A binder for this site on a proteinase inhibitor from the palm family (Arecaceae) faced a mixed chemical problem. An exposed helix presented methionine and valine among charged and polar side chains, with a strand and loops offering backbone groups alongside. Covering nonpolar atoms is generally favorable, but polar groups stripped of water need new partners.

Target sequence: MGNYCSRSPDPHGDGCLGKKAWPELVGKKAEVAVMTIQSENSRIDNIAVVREKPPGLHEVQCCNRVFLVVDAENTVVETPSIG

Starting minibinder, 94 residues: SLSPAEKKTQFWQYFFRFFREARAGKDTKRAERLLTRAKNFDSPKLRKIAKIGLKMLKYSKKKNRKKFDKQFKKLKKLGKSDESVKHLVKLMEQ

All structures and binding outcomes here were predicted by modelling, not measured. The binder met the target with helices 1 and 5. Each mutant was made from and compared with the reference, the best design up to that point.

## Mutant 1: L91→A

Binder L91, on helix 5, lay against target M35 and S39. For L91→A, the predicted outcome was a large loss of affinity, and the starting design remained the reference. No reliable bound structure emerged. Alanine keeps only a methyl group, so it probably left uncovered a surface that leucine had reached.

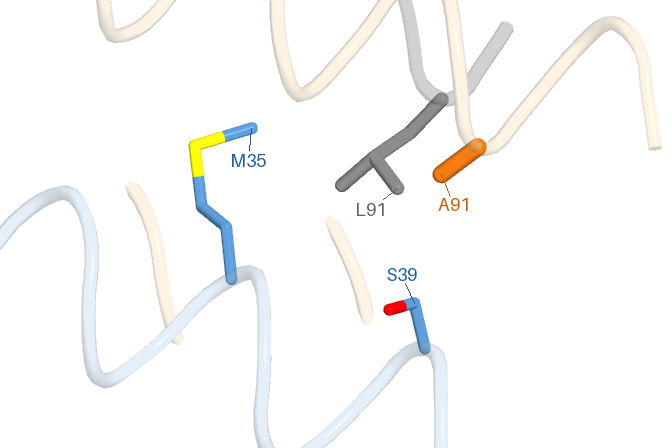
L91→A beside target M35 and S39, with the old side chain gray, the new one orange and the target residues blue. In every panel, a dashed line is a polar contact in that particular model; only those that persist from model to model count as bonds in the text.

## Mutant 2: A5→L, E6→G, K8→E

On binder helix 1, A5 touched target N74, E6 grazed target V49, and K8 rested on target E31. The computed effect of the three replacements was unfavorable for binding, and they were dropped.

L5 still met N74 and G6 had no lasting contact, while E8 put a negative charge near E31. Binder R17 gained a salt bridge to target D45, but binder F16 left target M35 and binder S84 lost its hydrogen bond to E31. Charge repulsion and glycine's tendency to loosen helices were both plausible causes.

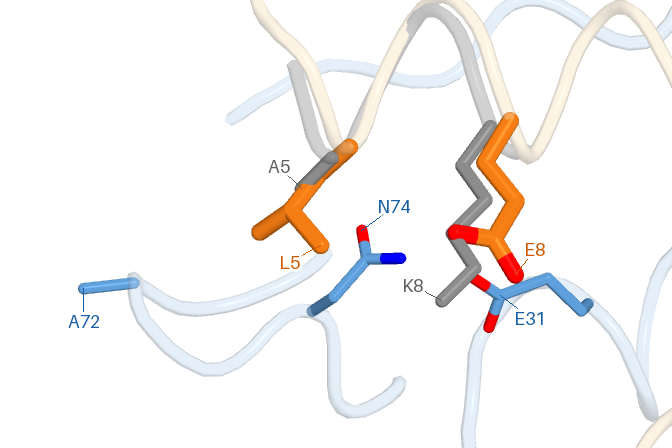
A5→L and K8→E with target E31, A72 and N74.

## Mutant 3: K8→R, Q13→S

Binder K8 leaned on target E31. Further along helix 1, Q13 touched target V34 and I47, hydrogen-bonded to the I47 backbone, and used its own backbone to bond to target Q38. With K8→R and Q13→S, the prediction was that the binder might well bind less avidly, so neither was kept.

R8 only brushed E31, and S13 reached V34 and Q38 but not I47. Serine was probably too short, although either replacement could have contributed.

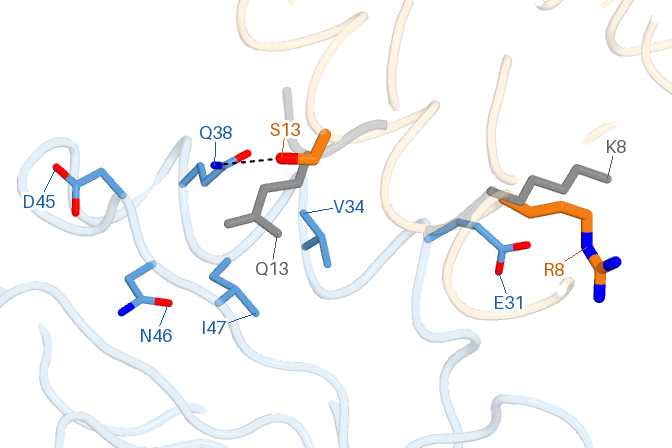
K8→R and Q13→S with target E31, V34, Q38 and I47.

## Mutant 4: W12→T, Q13→K

Binder W12, on helix 1, covered target E31 and M35, while Q13 engaged target V34, Q38 and I47. When it came to W12→T with Q13→K, predicted binding got much worse, and the reference stood. The mutant could not be placed with confidence. Losing a broad aromatic face over M35 was a likely cause, though this pair did not isolate it.

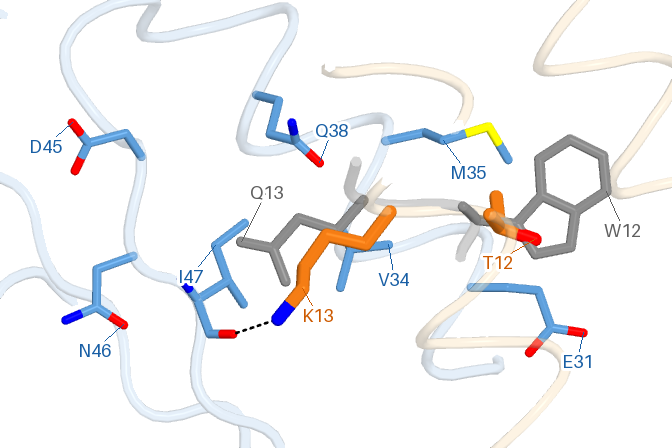
W12→T and Q13→K with target E31, V34, M35, Q38 and I47.

## Mutant 5: R17→L, R20→W

On binder helix 1, R17 lay against target D45, and R20 touched target S42 and hydrogen-bonded to the backbone of target Q38. What R17→L and R20→W produced was far weaker predicted binding, and both were discarded. The bound arrangement was uncertain. This end of the site was polar, and presumably suited flexible hydrogen-bond donors better than bulky hydrophobic groups.

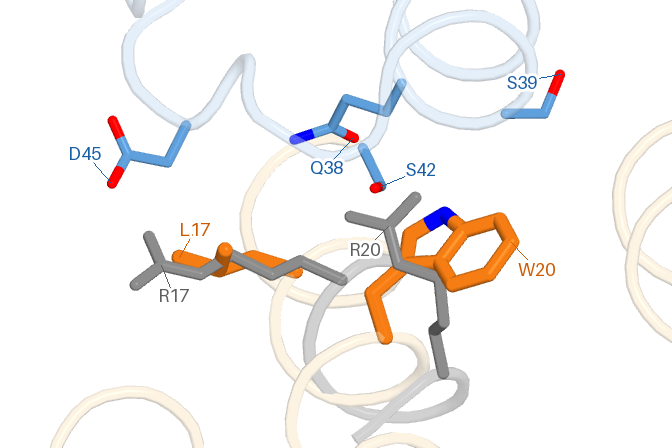
R17→L and R20→W with target Q38, S39, S42 and D45.

## Mutant 6: A5→S, H87→L, L91→H

Binder A5 touched target N74. On helix 5, H87 contacted target V32 and M35 and hydrogen-bonded to target T36, while L91 met M35 and S39. For this set, the predicted outcome was a large loss of affinity, leaving the reference unchanged. No dependable complex was obtained. A polar histidine at position 91 may have covered M35 poorly, but the three effects could not be separated.

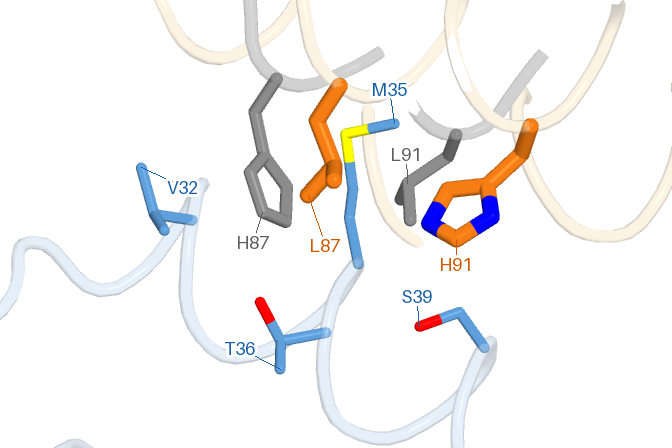
H87→L and L91→H with target V32, M35, T36 and S39.

## Mutant 7: S81→K

Binder S81, on helix 4, had no persistent contact with the target. The computed effect of S81→K was roughly neutral for binding, and the reference kept its serine. Lysine found no partner either, which suggested that its charge lay too far away to matter much.

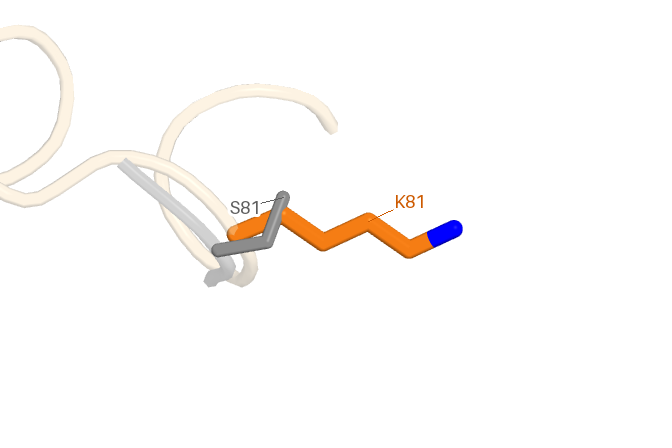
S81→K, with no target residue near enough to be drawn.

## Mutant 8: W12→Y

Binder W12 spread its indole ring over target E31 and M35. With W12→Y, the model indicated that the binder might well bind more avidly, and this mutant became the reference.

Y12 retained both partners, while contacts from binder T9 to target V49 and from binder F16 to M35 disappeared. The contacts therefore did not explain the gain. The smaller ring may have fitted more comfortably while still offering an aromatic face, a favorable neighbor for methionine sulfur.

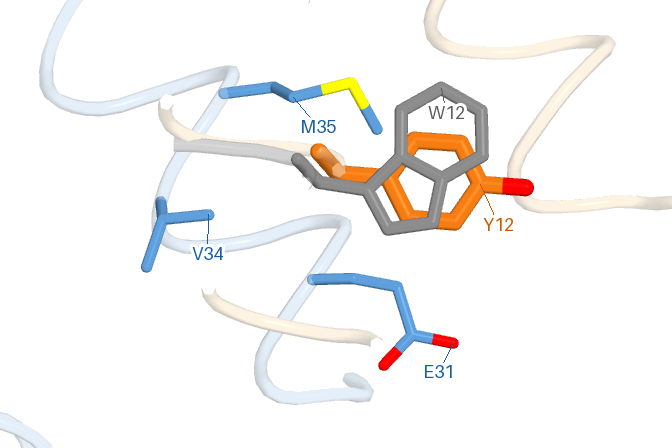
W12→Y with target E31, V34 and M35.

## Mutant 9: Q13→K, M56→L

In the new reference, binder Q13 touched target V34 and hydrogen-bonded with target Q38 and I47. Binder M56, on helix 3, lay outside the interface. When it came to Q13→K with M56→L, predicted binding stayed about where it was, and neither was adopted. K13 reproduced the glutamine's contacts and L56 made none, consistent with an interface little disturbed.

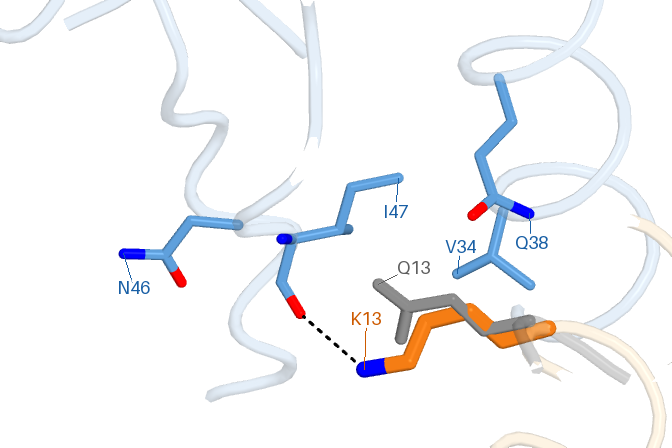
Q13→K with target V34, Q38, N46 and I47.

## Mutant 10: Q13→K

Binder Q13, the partner of target V34, Q38 and I47, was next replaced alone. What Q13→K produced was essentially unaltered binding in the model, so glutamine stayed.

The contacts were again preserved, probably because lysine, like glutamine, carries a hydrogen-bond donor on a chain long enough to reach the I47 backbone. In hindsight this pointed to W12→T as the likelier source of harm in mutant 4.

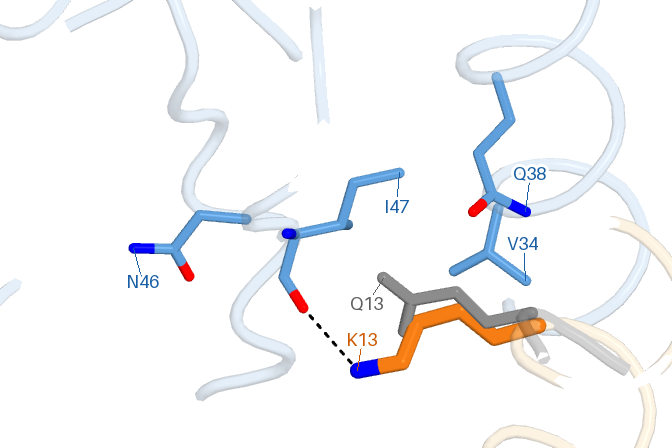
The single replacement Q13→K beside target V34, Q38, N46 and I47.

## Mutant 11: N40→R, S84→D, H87→L

Binder N40, on helix 2, had no regular target partner. On helix 5, S84 touched and hydrogen-bonded to target E31, and H87 contacted target V32, M35 and T36. For these replacements, the predicted outcome was a gain of affinity, and all three entered the reference.

R40 stayed out of contact. D84 formed a salt bridge with target K29, though it also sat against the like-charged E31. L87 gave up the hydrogen bond to T36 but still covered V32 and M35, and binder R20 gained a bond to the backbone of target I44. The new ion pair or a better nonpolar match could have been responsible. Leucine's acceptability here also cast more suspicion on L91→H in mutant 6.

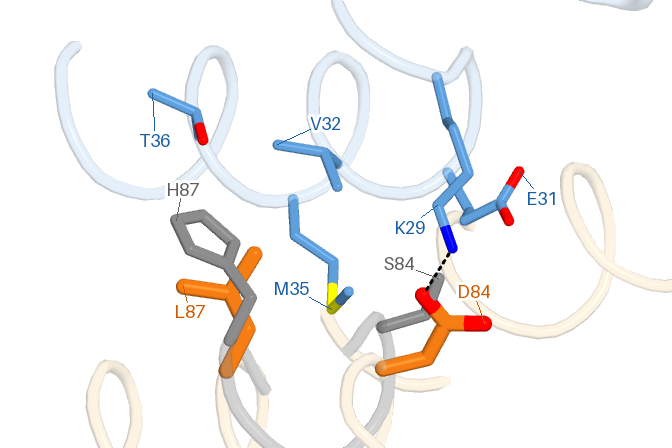
S84→D and H87→L with target K29, E31, V32, M35 and T36.

## Mutant 12: Y12→F, L87→A, L91→V

Binder Y12, L87 and L91 all bordered target M35, and also touched target E31, V32 and S39, respectively. The computed effect of replacing them together was strongly unfavorable for binding, and the mutant was set aside. Its position on the target was unresolved. Shortening both leucines probably opened the enclosure around M35, although the lost tyrosine hydroxyl might also have mattered.

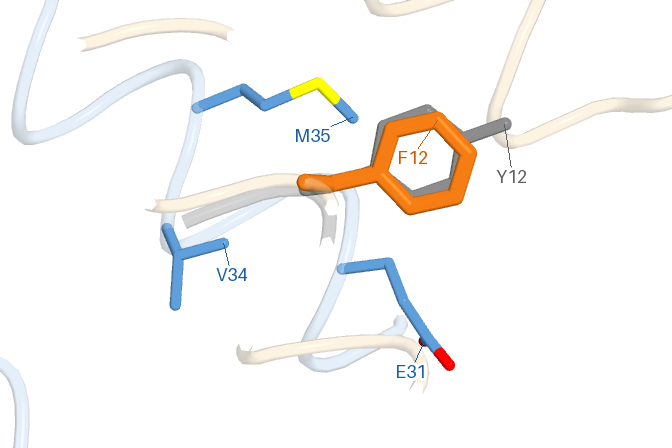
Y12→F with target E31, V34 and M35.

## Mutant 13: Q13→R, L88→D

Binder Q13 engaged target V34, Q38 and I47, and L88, on helix 5, pressed against target M35. With Q13→R and L88→D, the binder was expected to bind far less avidly, and the reference held. No trustworthy structure resulted. Burying aspartate against methionine would cost hydration without supplying a countercharge, making L88→D a reasonable suspect, though arginine's bulk could not be excluded.

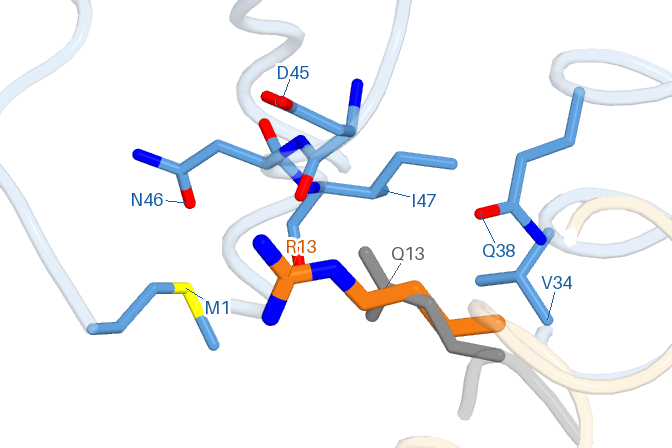
Q13→R, laid onto the earlier design's pose, with target V34, Q38, D45 and I47.

## Mutant 14: L54→K, S81→K

Neither binder L54, on helix 3, nor S81, on helix 4, maintained contact with the target. When it came to L54→K with S81→K, predicted binding got better, and both were carried forward.

Neither lysine engaged the target. Elsewhere, binder F16 regained target M35 and binder R17 settled against target Q38, while binder R20 lost its bond to target I44. An indirect effect on helix packing or overall charge was possible, but the cause was unclear. S81→K alone had been neutral in an earlier reference, which hinted at L54→K or the combination.

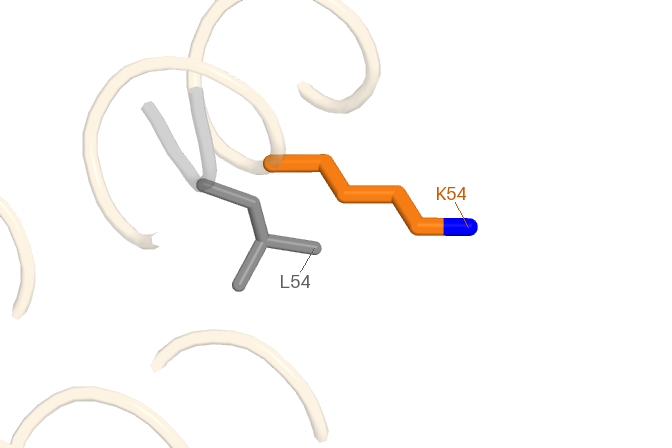
L54→K, with no target residue close enough to appear.

## Mutant 15: T9→G, R17→G

On helix 1, binder T9 touched target A30 and V34 and hydrogen-bonded to target N74. Binder R17 lay along target Q38 and D45, bonding to the former and to the backbone of the latter. What the two glycines produced was much weaker computed binding, and they were rejected. No convincing complex was found. Removing both side chains probably sacrificed their interactions and also destabilized the helix.

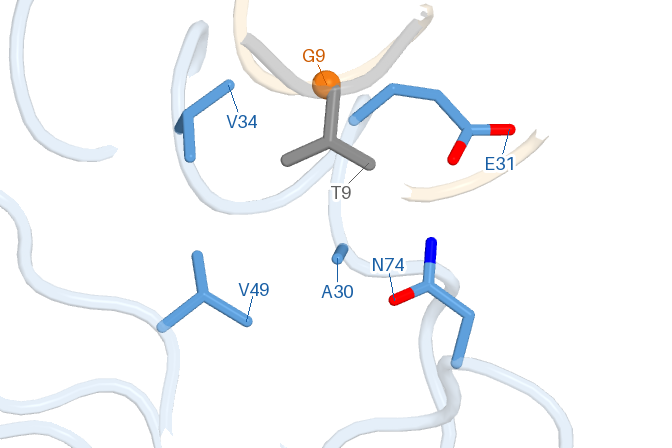
T9→G, laid onto the earlier design's pose, with target A30, V34 and N74.

## Mutant 16: F16→M, L88→K

Binder F16, on helix 1, covered target M35, Q38 and S39, and binder L88 also met M35. For F16→M with L88→K, the predicted outcome was a large loss of affinity, so the reference was retained. New contacts could not be assigned reliably. Both charges had now fared badly at position 88, suggesting a need for nonpolar character, but neither was tested alone, and losing the F16 ring could also have been costly.

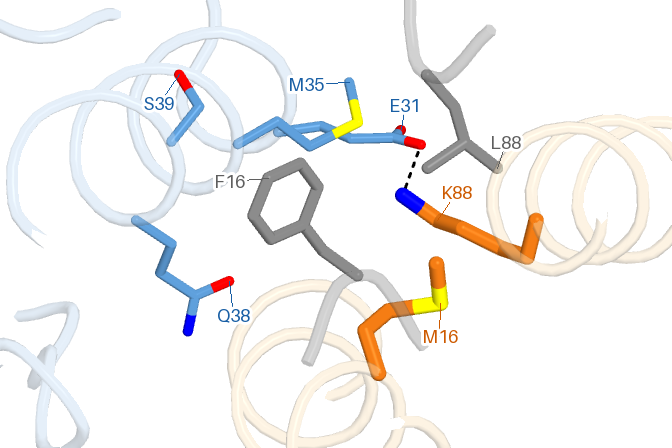
F16→M and L88→K with target E31, M35, Q38 and S39.

## Mutant 17: L91→I

Binder L91 still spanned target M35 and S39. The modelled effect of L91→I was unfavorable for binding, and leucine was kept. I91 held M35 but missed S39, and binder F16 lost its contact with M35. Since isoleucine matches leucine in size but branches nearer the backbone, the position appeared to depend on shape and reach as well as hydrophobicity.

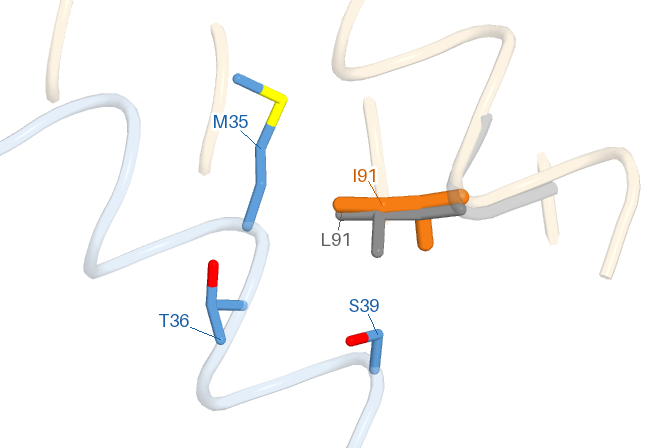
L91→I with target M35, T36 and S39.

## Mutant 18: Q13→S

Binder Q13 rested on target V34 and I47 and hydrogen-bonded with target Q38 and the I47 backbone. With Q13→S, the binder was predicted to bind far less avidly, and glutamine remained.

S13 kept V34 and added a hydrogen bond to Q38, but lost both interactions with I47. The extra bond apparently could not compensate for failing to reach the target's strand, which the longer lysine had managed.

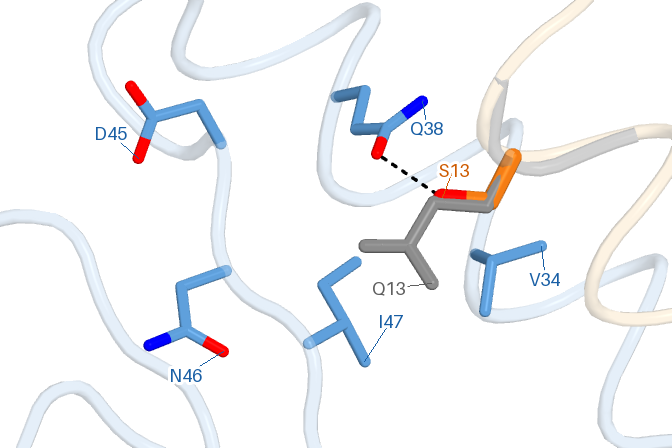
Q13→S with target V34, Q38 and I47.

## Mutant 19: Q13→A, L87→H

Binder Q13 linked target V34, Q38 and I47, while binder L87 covered target V32 and M35. When it came to Q13→A with L87→H, computed binding got much worse, and neither was kept. The model gave no secure placement. Histidine had been accommodated at position 87 in earlier references, so the short, nonpolar alanine seemed the likelier cause, though it was not isolated.

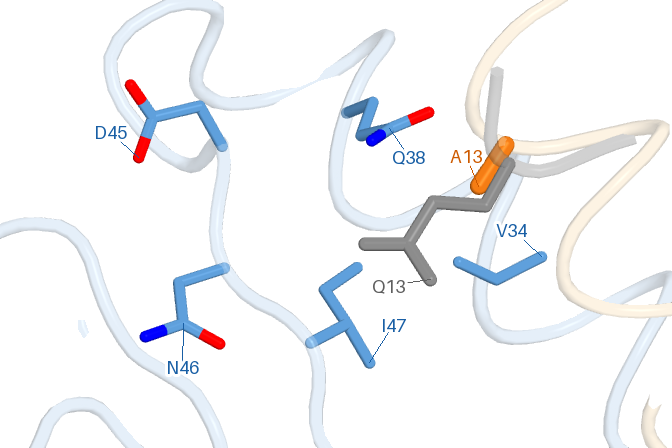
Q13→A with target V34, Q38 and I47.

## The resulting design

The best design was mutant 14, which carried W12→Y, N40→R, L54→K, S81→K, S84→D and H87→L. It was predicted to bind far better than the starting design, and its interface was modelled with confidence.

Final sequence: SLSPAEKKTQFYQYFFRFFREARAGKDTKRAERLLTRAKRFDSPKLRKIAKIGKKMLKYSKKKNRKKFDKQFKKLKKLGKKDEDVKLLVKLMEQ

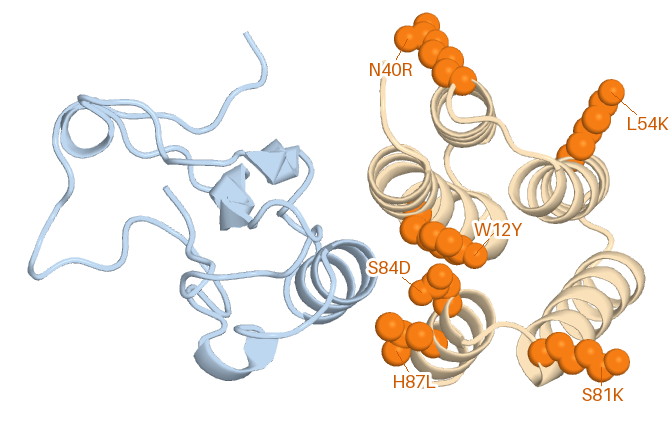
The final complex, with the target pale blue, the binder pale orange and the side chains that differ from the start as orange spheres.

The predictions favored a binder that surrounded target M35 with aromatic and aliphatic side chains: tyrosine at position 12, phenylalanine at 16, and leucine at 87, 88 and 91. The evidence was most direct at 12, where tyrosine surpassed tryptophan, and at 91, where even isoleucine fell short. Binder position 13 called for a long hydrogen-bond donor, glutamine or lysine, able to reach the backbone of target I47.

At the rim, where evidence came only from combined replacements, the favored design paired binder K8 with target E31 in a salt bridge, set binder T9 against target A30, V34 and N74, and placed binder R17 and R20 over target Q38, S42 and D45. The value of binder D84 was less certain, since it stayed near E31 and its bridge to target K29 was absent from the final model. The predictions argued against short side chains at binder positions 13 and 91 and, more tentatively, against losing the ring at 12, an acid at 8, any charge at 88, glycine in helix 1, and hydrophobic groups in place of R17 and R20.